Scientist: The target is the ribosomal protein S18 acetylase RimI from Flavobacteriaceae.

Target sequence: MKVEITDFRENDRERLQQIYFEVRNTTFTWLPQDSIDITSFNKDTEGEYILVARAGKKIVGFASVWLQDGFLHHLYISNQYQRKGIGTMLLNKVIENADYDLTLKCLKQNDLGINFYLKSGWEAVSEGISNEGEYILFKYHISR

Starting minibinder: NFSPENRQKNIDKLLELRDKKGELSLEEFIEEGAKILSVLSKLFGKGITEEEIKEKAKKYKDPLSAFKFFKAEYMDVNHL

Computed backbone of the complex, before any changes:
């Protein structure tokens, strides 16, 4: 399976909405089910820079970045394609394109996500509380 | 006070403010966002003042950017 990371295209939108809904609904089972709306993707990602992971014609994941603050808002992989290195490919492309240090917030209960970011070279710098739970703030230092 | 219902009510106000980006000036948008976020700060146990929030928001030059700032503290967690 060959995976390519590309920029977002408007034709991708419907599939990204599906991945957003599916991942939040099936992977993040601690979230209230009635708070997940398939159209929320558009409002949540407004103005963000989106990278898309493709396996041939099939979209299998995406990353969404608020470039102004260097904030990695989303890193979502379709359930069938998880644990196959696609998250690393997306993350590496985000880092490759970054001009400034990056941050992200990962829920404390998301042990897999925490381990993934630690192994990927991100530093746990602080903690916070969100409407979805307690989180760790991670920072990735860009060499100058 | 600190009830989940009160937290959600104020989160909903922030999301409603997002939908008003085209209706408010930047100054008005920041004023409204700072009021909502100061209440959320209390409900999440932090106590950040409206004045502190407005000071931090001064660097943002449009309502979308200011909204991203307001949302980031209590809502935007990365999901892998």
């Amino acid at each position: 399976m060959k995976v390519e990371i590309t920029d977002f295209r408007e034709n991708d939108r419907e599939r990204l909405q599906q991945i957003y809904f599916e991942v939040r609904n099936t992977t993040f089972t601690w979230l209230p089910q009635d708070s997940i709306d398939i159209t929320s993707f558009n409002k949540d990602t407004e103005g963000e820079y989106i990278l898309v992971a493709r396996a041939g014609k099939k979209i299998v994941g995406f990353a969404s970045v608020w470039l102004q603050d260097g904030f990695l808002h989303h890193l979502y992989i379709s359930n069938q394609y998880q644990r196959k290195g696609i998250g690393t490919m997306l993350l590496n492309k985000v880092i490759e394109n970054a001009d400034y240090d990056l941050t992200l917030k990962c829920l404390k209960q998301n042990d897999l996500g925490i381990n993934f970011y630690l192994k990927s070279g991100w530093e746990a710098v602080s903690e916070g509380i969100s409407n979805e739970g307690e989180y760790i703030l991670f920072k990735y230092h860009i060499s100058r | 006070n600190f009830s989940p219902e009160n937290r959600q009510k104020n989160i909903d106000k922030l999301l409603e403010l997002r939908d008003k980006k085209g209706e408010l000036s930047l100054e008005e948008f920041i004023e409204e966002g700072a009021k909502i976020l100061s209440v959320l700060s209390k409900l999440f146990g932090k106590g950040i003042t409206e004045e502190e929030i407005k000071e931090k928001a001064k660097k943002y030059k449009d309502p979308l950017s200011a909204f991203k700032f307001f949302k980031a503290e209590y809502m935007d967690v990365n999901h892998l």

All structures here are computed, and every effect on binding is a prediction rather than a measurement.

What do p.Ala72Lys and p.Tyr74Trp do together in the binder's fourth helix?

Colleague: The design ranks worse, so neither is kept. Lys72 retains alanine's backbone hydrogen bond to target Lys105, adding a salt bridge to Asp69 and packing against Trp66 and Phe71. Trp74 preserves the backbone bond to target Asn131. Binder Tyr60 gains contacts, but Leu64, Lys68 and Glu73 lose some. Neither edit can be blamed individually.

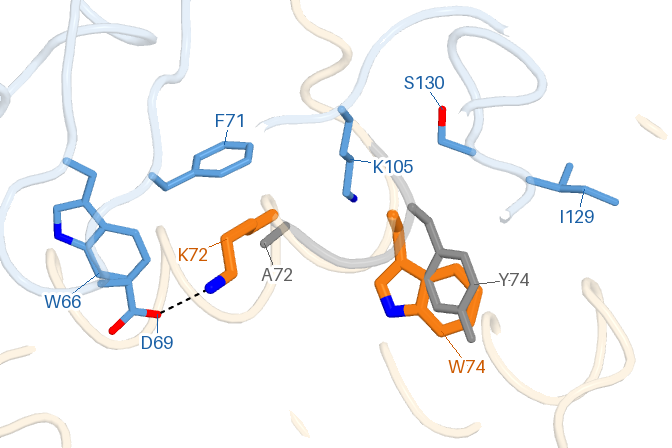
Edits p.Ala72Lys and p.Tyr74Trp, with old side chains gray, new ones orange and target residues, including Trp66, Asp69 and Phe71, blue. These views use one predicted model apiece and draw its polar contacts as dashes; some don't hold up in repeat predictions, and the text doesn't count them.

Scientist: And p.His79Ala, in the binder's C-terminal tail?

Colleague: The modelled interface improves, and this becomes the working design. Histidine's hydrogen bonds to target Arg24 and Glu132 disappear, but alanine still rests against Phe28 and Tyr76, adding Thr27 and a backbone bond to Asn110. Binder Gln8, Met75 and Asp76 also gain hydrogen bonds. A smaller side chain may let the tail settle more comfortably.

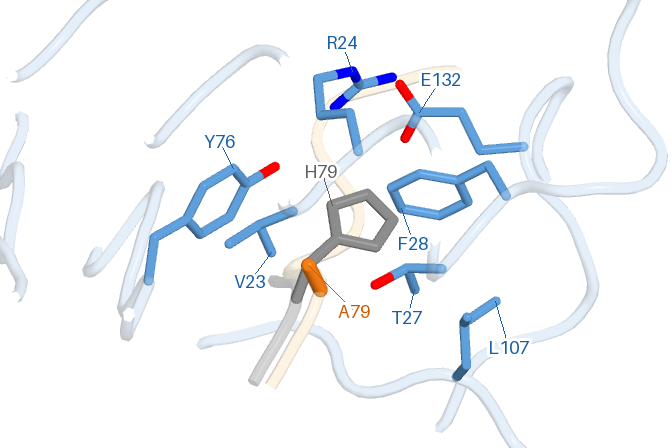
Edit p.His79Ala beside target Arg24, Thr27, Phe28, Tyr76 and Glu132.

Scientist: What about p.Gly47Asn, in a binder loop?

Colleague: The ranking is essentially unchanged, so glycine stays. Neither residue makes lasting contact with the target.

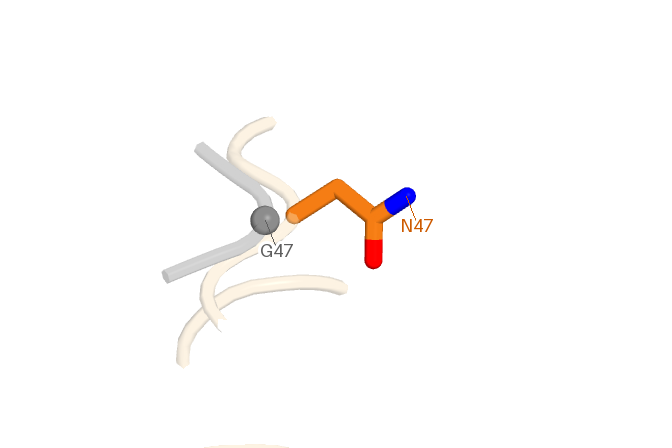
Edit p.Gly47Asn, with no target residue near enough to draw.

Scientist: How does p.Glu73Arg fare in the fourth helix?

Colleague: Predicted affinity is higher, and the edit is kept. Glu73 bonds through its backbone to target Tyr135, whereas arginine only grazes Lys105, Ile129 and Tyr135. Binder Val77 also loses a backbone bond to target Glu132. These contacts don't explain the gain.

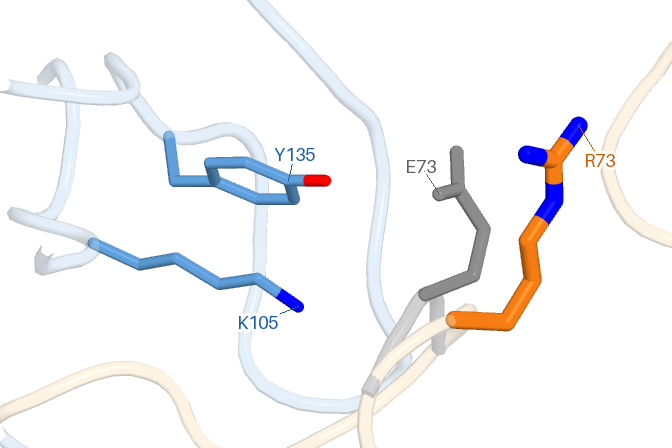
Edit p.Glu73Arg near target Lys105 and Tyr135.

Scientist: Suppose p.Lys21Ala in the first helix accompanies p.Asn78Gln in the tail?

Colleague: That design ranks far worse and is dropped. It cannot be placed reliably on the target, so only the old contacts are informative. Lys21 forms a salt bridge with target Glu46. Asn78 nestles against target His74 and Leu75, hydrogen bonding to Tyr117 and the backbones of Leu75 and Lys105. Removing the charge, lengthening a closely fitted amide, or both could be responsible.

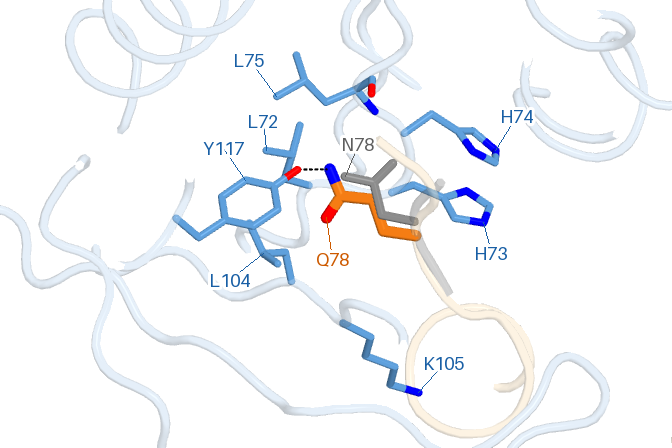
Edit p.Asn78Gln among target His74, Leu75, Lys105 and Tyr117.

Scientist: What happens when p.Gly47Asn comes with p.Ala72Arg?

Colleague: The calculation favors the pair, and both join the working design. Arg72 keeps the backbone bond to target Lys105, lies against Phe71 and forms a salt bridge with Asp69, which alanine cannot do. Binder Val77 gains contact with target Cys106. Asn47 still has no steady partner and made little difference alone, so arginine probably supplies the benefit. Lysine also reached Asp69, but its effect is entangled with that of Trp74.

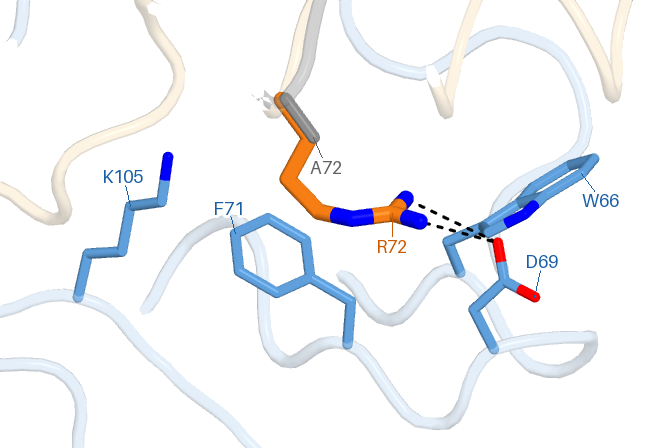
Edit p.Ala72Arg with target Trp66, Asp69, Phe71 and Lys105.

Scientist: And p.Tyr74Gln, further along that helix?

Colleague: Predicted affinity is far lower, so tyrosine remains. Tyr74 pairs backbone to backbone with target Asn131, while the variant has no dependable binding arrangement. Glutamine could make that same bond, so the contact doesn't account for the loss. The ring may help hold the binder's local shape.

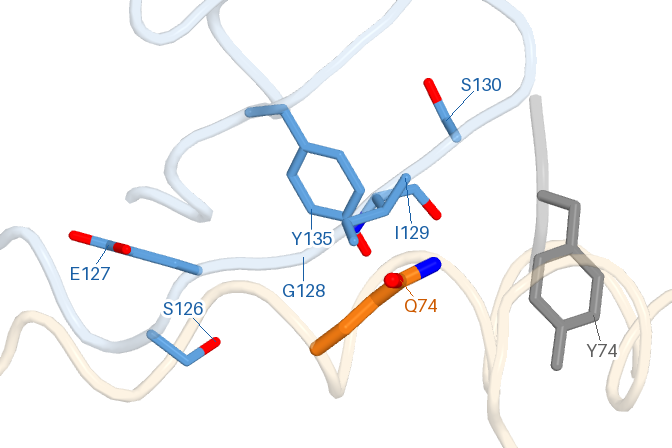
Edit p.Tyr74Gln laid onto the earlier design's pose, near target Ile129, Ser130 and Tyr135.

Scientist: What does p.Val77Glu do in the tail?

Colleague: The modelled interface deteriorates, and valine stays. Valine fits among target Lys105, Cys106, Leu107, Glu132 and Tyr135. Glutamate gains a salt bridge to Lys105 and a hydrogen bond to Ser130, but packs only against Lys105 and Leu107 and brings its negative charge near Glu132. Neighboring tail contacts also rearrange. Repulsion and lost packing plausibly outweigh the new bonds.

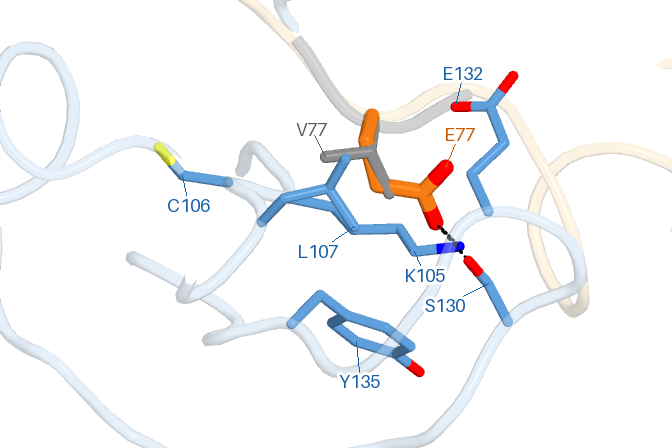
Edit p.Val77Glu among target Lys105, Leu107, Ser130, Glu132 and Tyr135.

Scientist: How about p.Phe44Met in the second helix?

Colleague: It ranks worse and is set aside. Phenylalanine covers target Ile129, Ser130 and Asn131, whereas methionine misses Asn131. Binder Val77 also trades its contact with target Cys106 for a backbone bond to Glu132. A broad, rigid ring may cover this stretch better than a flexible chain.

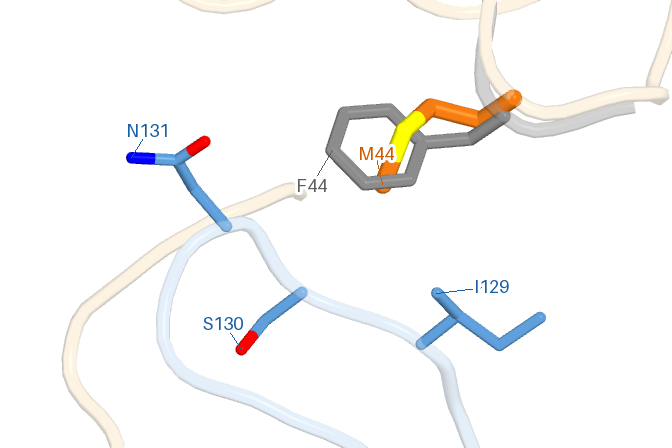
Edit p.Phe44Met beside target Ile129, Ser130 and Asn131.

Scientist: And p.Met75Leu, where the tail begins?

Colleague: Predicted affinity is about the same, so methionine remains. Both residues bond to target Lys105 through the backbone, which may explain the tolerance. Leucine's added contact with target Glu132 brings no evident advantage.

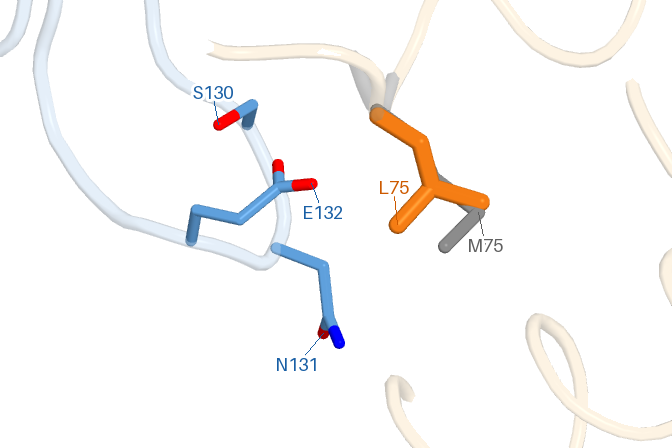
Edit p.Met75Leu near target Ser130, Asn131 and Glu132.

Scientist: What of p.Gly22Pro and p.Phe70Met, in the first and fourth helices?

Colleague: The pair ranks about level with the working design and isn't adopted. Neither position engages the target consistently, before or after.

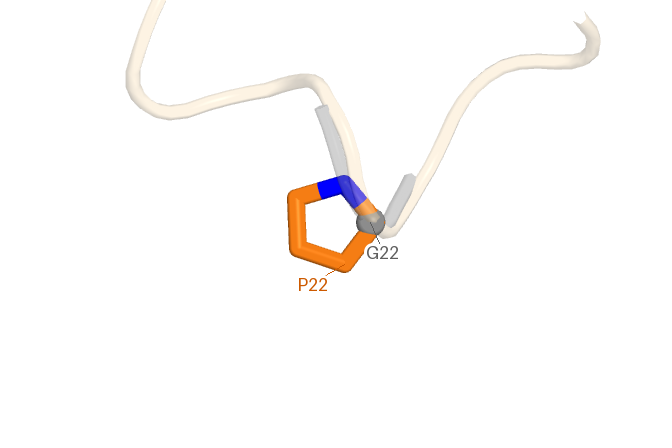
Edit p.Gly22Pro, with no target residue within drawing range.

Scientist: What follows from p.Asp19His in the first helix?

Colleague: It is strongly disfavored by the calculation, and aspartate stays. Asp19 forms a salt bridge with target Lys43, while histidine, usually neutral, finds no stable partner. Binder Arg18 gains a bridge to target Glu46, but binder Val77 loses its contact with Cys106. A negative charge facing Lys43 appears important.

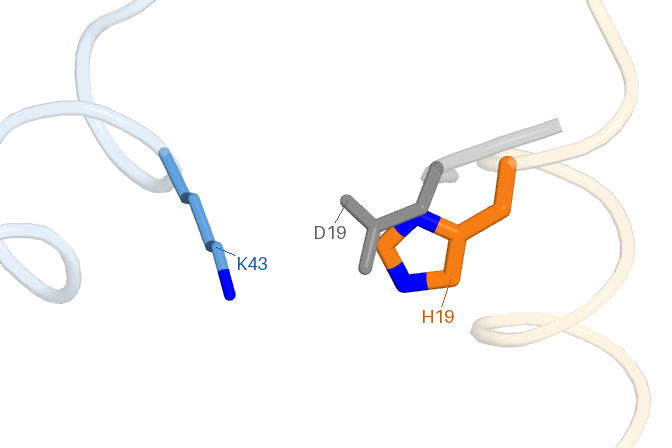
Edit p.Asp19His opposite target Lys43.

Scientist: And p.Phe2Leu, near the binder's N terminus?

Colleague: The ranking hardly moves, leaving the working design as it is. This loop position has no persistent target contact with either side chain.

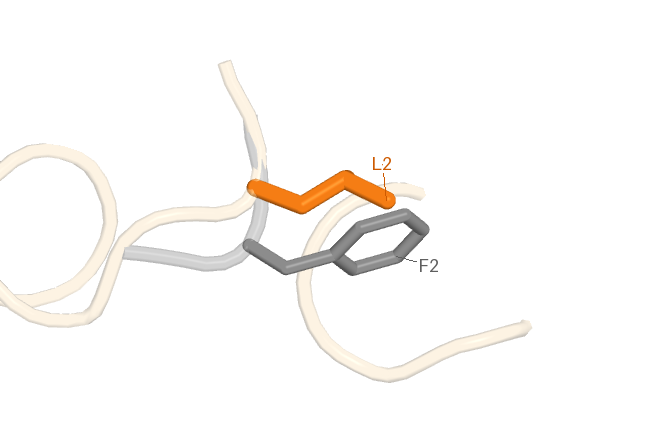
Edit p.Phe2Leu, with no target residue close enough to show.

Scientist: How does p.Gln8Met in the first helix fare alongside p.Phe44Tyr?

Colleague: The modelled interface deteriorates sharply, and both are discarded. Gln8 hydrogen bonds to target Asn131, which methionine merely brushes. Tyr44 retains the ring's packing and adds hydrogen bonds to Asn131, while binder Leu80 loses its backbone bond to target Tyr117. Losing glutamine's bond or accommodating the hydroxyl could be costly, but this design cannot separate the two.

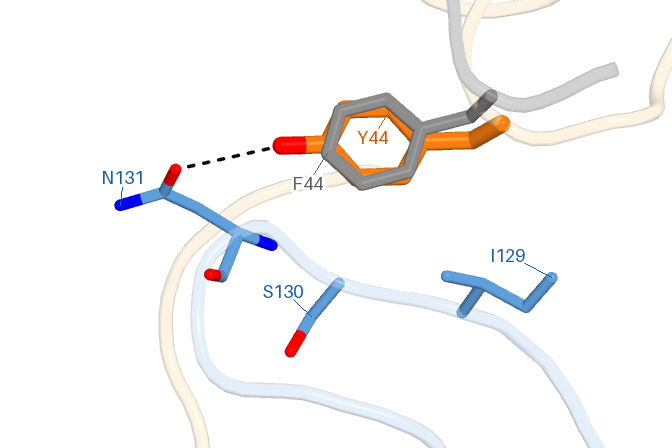
Edit p.Phe44Tyr against target Ile129, Ser130 and Asn131.

Scientist: What about p.Leu80Thr at the tail's tip?

Colleague: The calculation has no clear preference, so leucine stays. It touches target Leu75 and bonds through its backbone to Tyr117. Threonine instead hydrogen bonds to target Asn110 and the Leu75 backbone, perhaps a roughly even exchange.

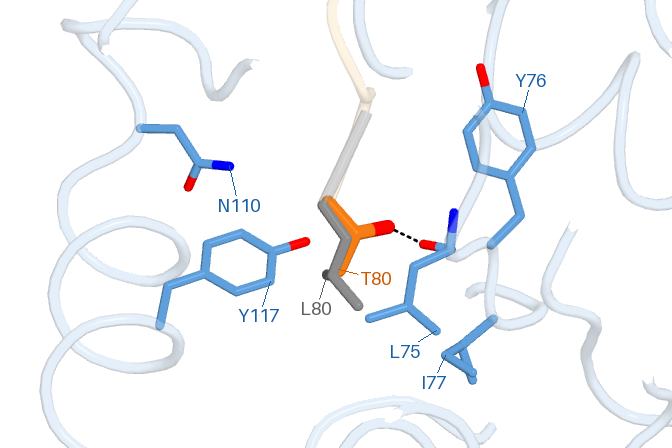
Edit p.Leu80Thr near target Leu75, Asn110 and Tyr117.

Scientist: And p.Asp19Gln combined with p.Ser65Gln, the latter in the fourth helix?

Colleague: Predicted affinity is much lower, and neither is retained. In the working design, Asp19 pairs with target Lys43 and Ser65 hydrogen bonds to target Gln68. The variant's placement is too uncertain to assign contacts. Losing the charge would fit the histidine result at position 19, although a longer side chain at 65 may also contribute.

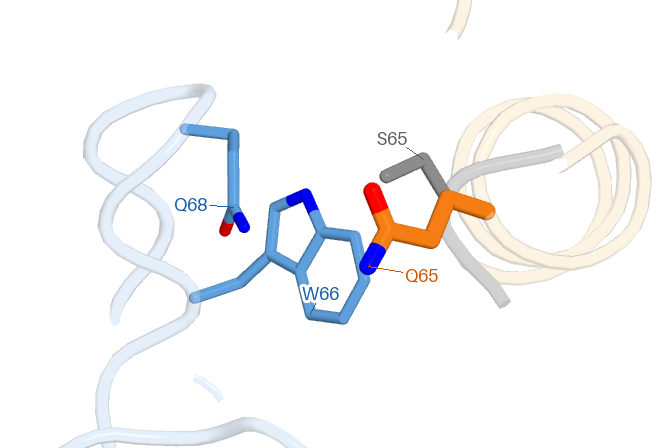
Edit p.Ser65Gln beside target Trp66 and Gln68.

Scientist: Which design comes out best overall?

Colleague: The one carrying p.Gly47Asn, p.Ala72Arg, p.Glu73Arg and p.His79Ala. It ranks far better than the start, and its interface is predicted with confidence.

Its sequence: NFSPENRQKNIDKLLELRDKKGELSLEEFIEEGAKILSVLSKLFGKNITEEEIKEKAKKYKDPLSAFKFFKRRYMDVNAL

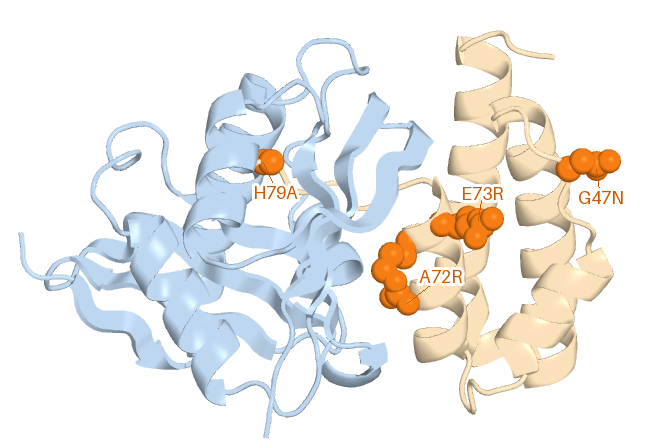
The whole final complex, with the target pale blue, the binder pale orange and side chains that differ from the start as orange spheres.

Scientist: So what does this target want from a binder?

Colleague: The predictions favor a closely fitted tail, with backbone bonds to target Lys105, Glu132 and Tyr117. Binder Asp76 bonds to target His73, position 77 suits a compact hydrophobic residue, Asn78 meets the target backbone, and small alanine at 79 sits against target Phe28 and Tyr76. Positions 75 and 80 tolerate the alternatives tried.

Along the helices, they favor complementary charges: binder Asp19 with target Lys43, and binder Lys21, Lys68, Lys71 and Arg72 with target Glu46, Glu48, Asp44 and Asp69, respectively. Of these, only Asp19 is probed by a single edit. Binder Phe44 and Tyr74 are best left as they are beside target Asn131, and arginine is preferred to glutamate at 73 for unclear reasons.

The calculations argue against removing the charge at 19, placing an acid at 77 near target Glu132, or replacing the rings at 44 and 74 with flexible chains. Edits at 8, 21, 65 and 78 deserve caution, though they lose only in combinations. An added hydrogen bond or salt bridge does not by itself ensure higher predicted affinity.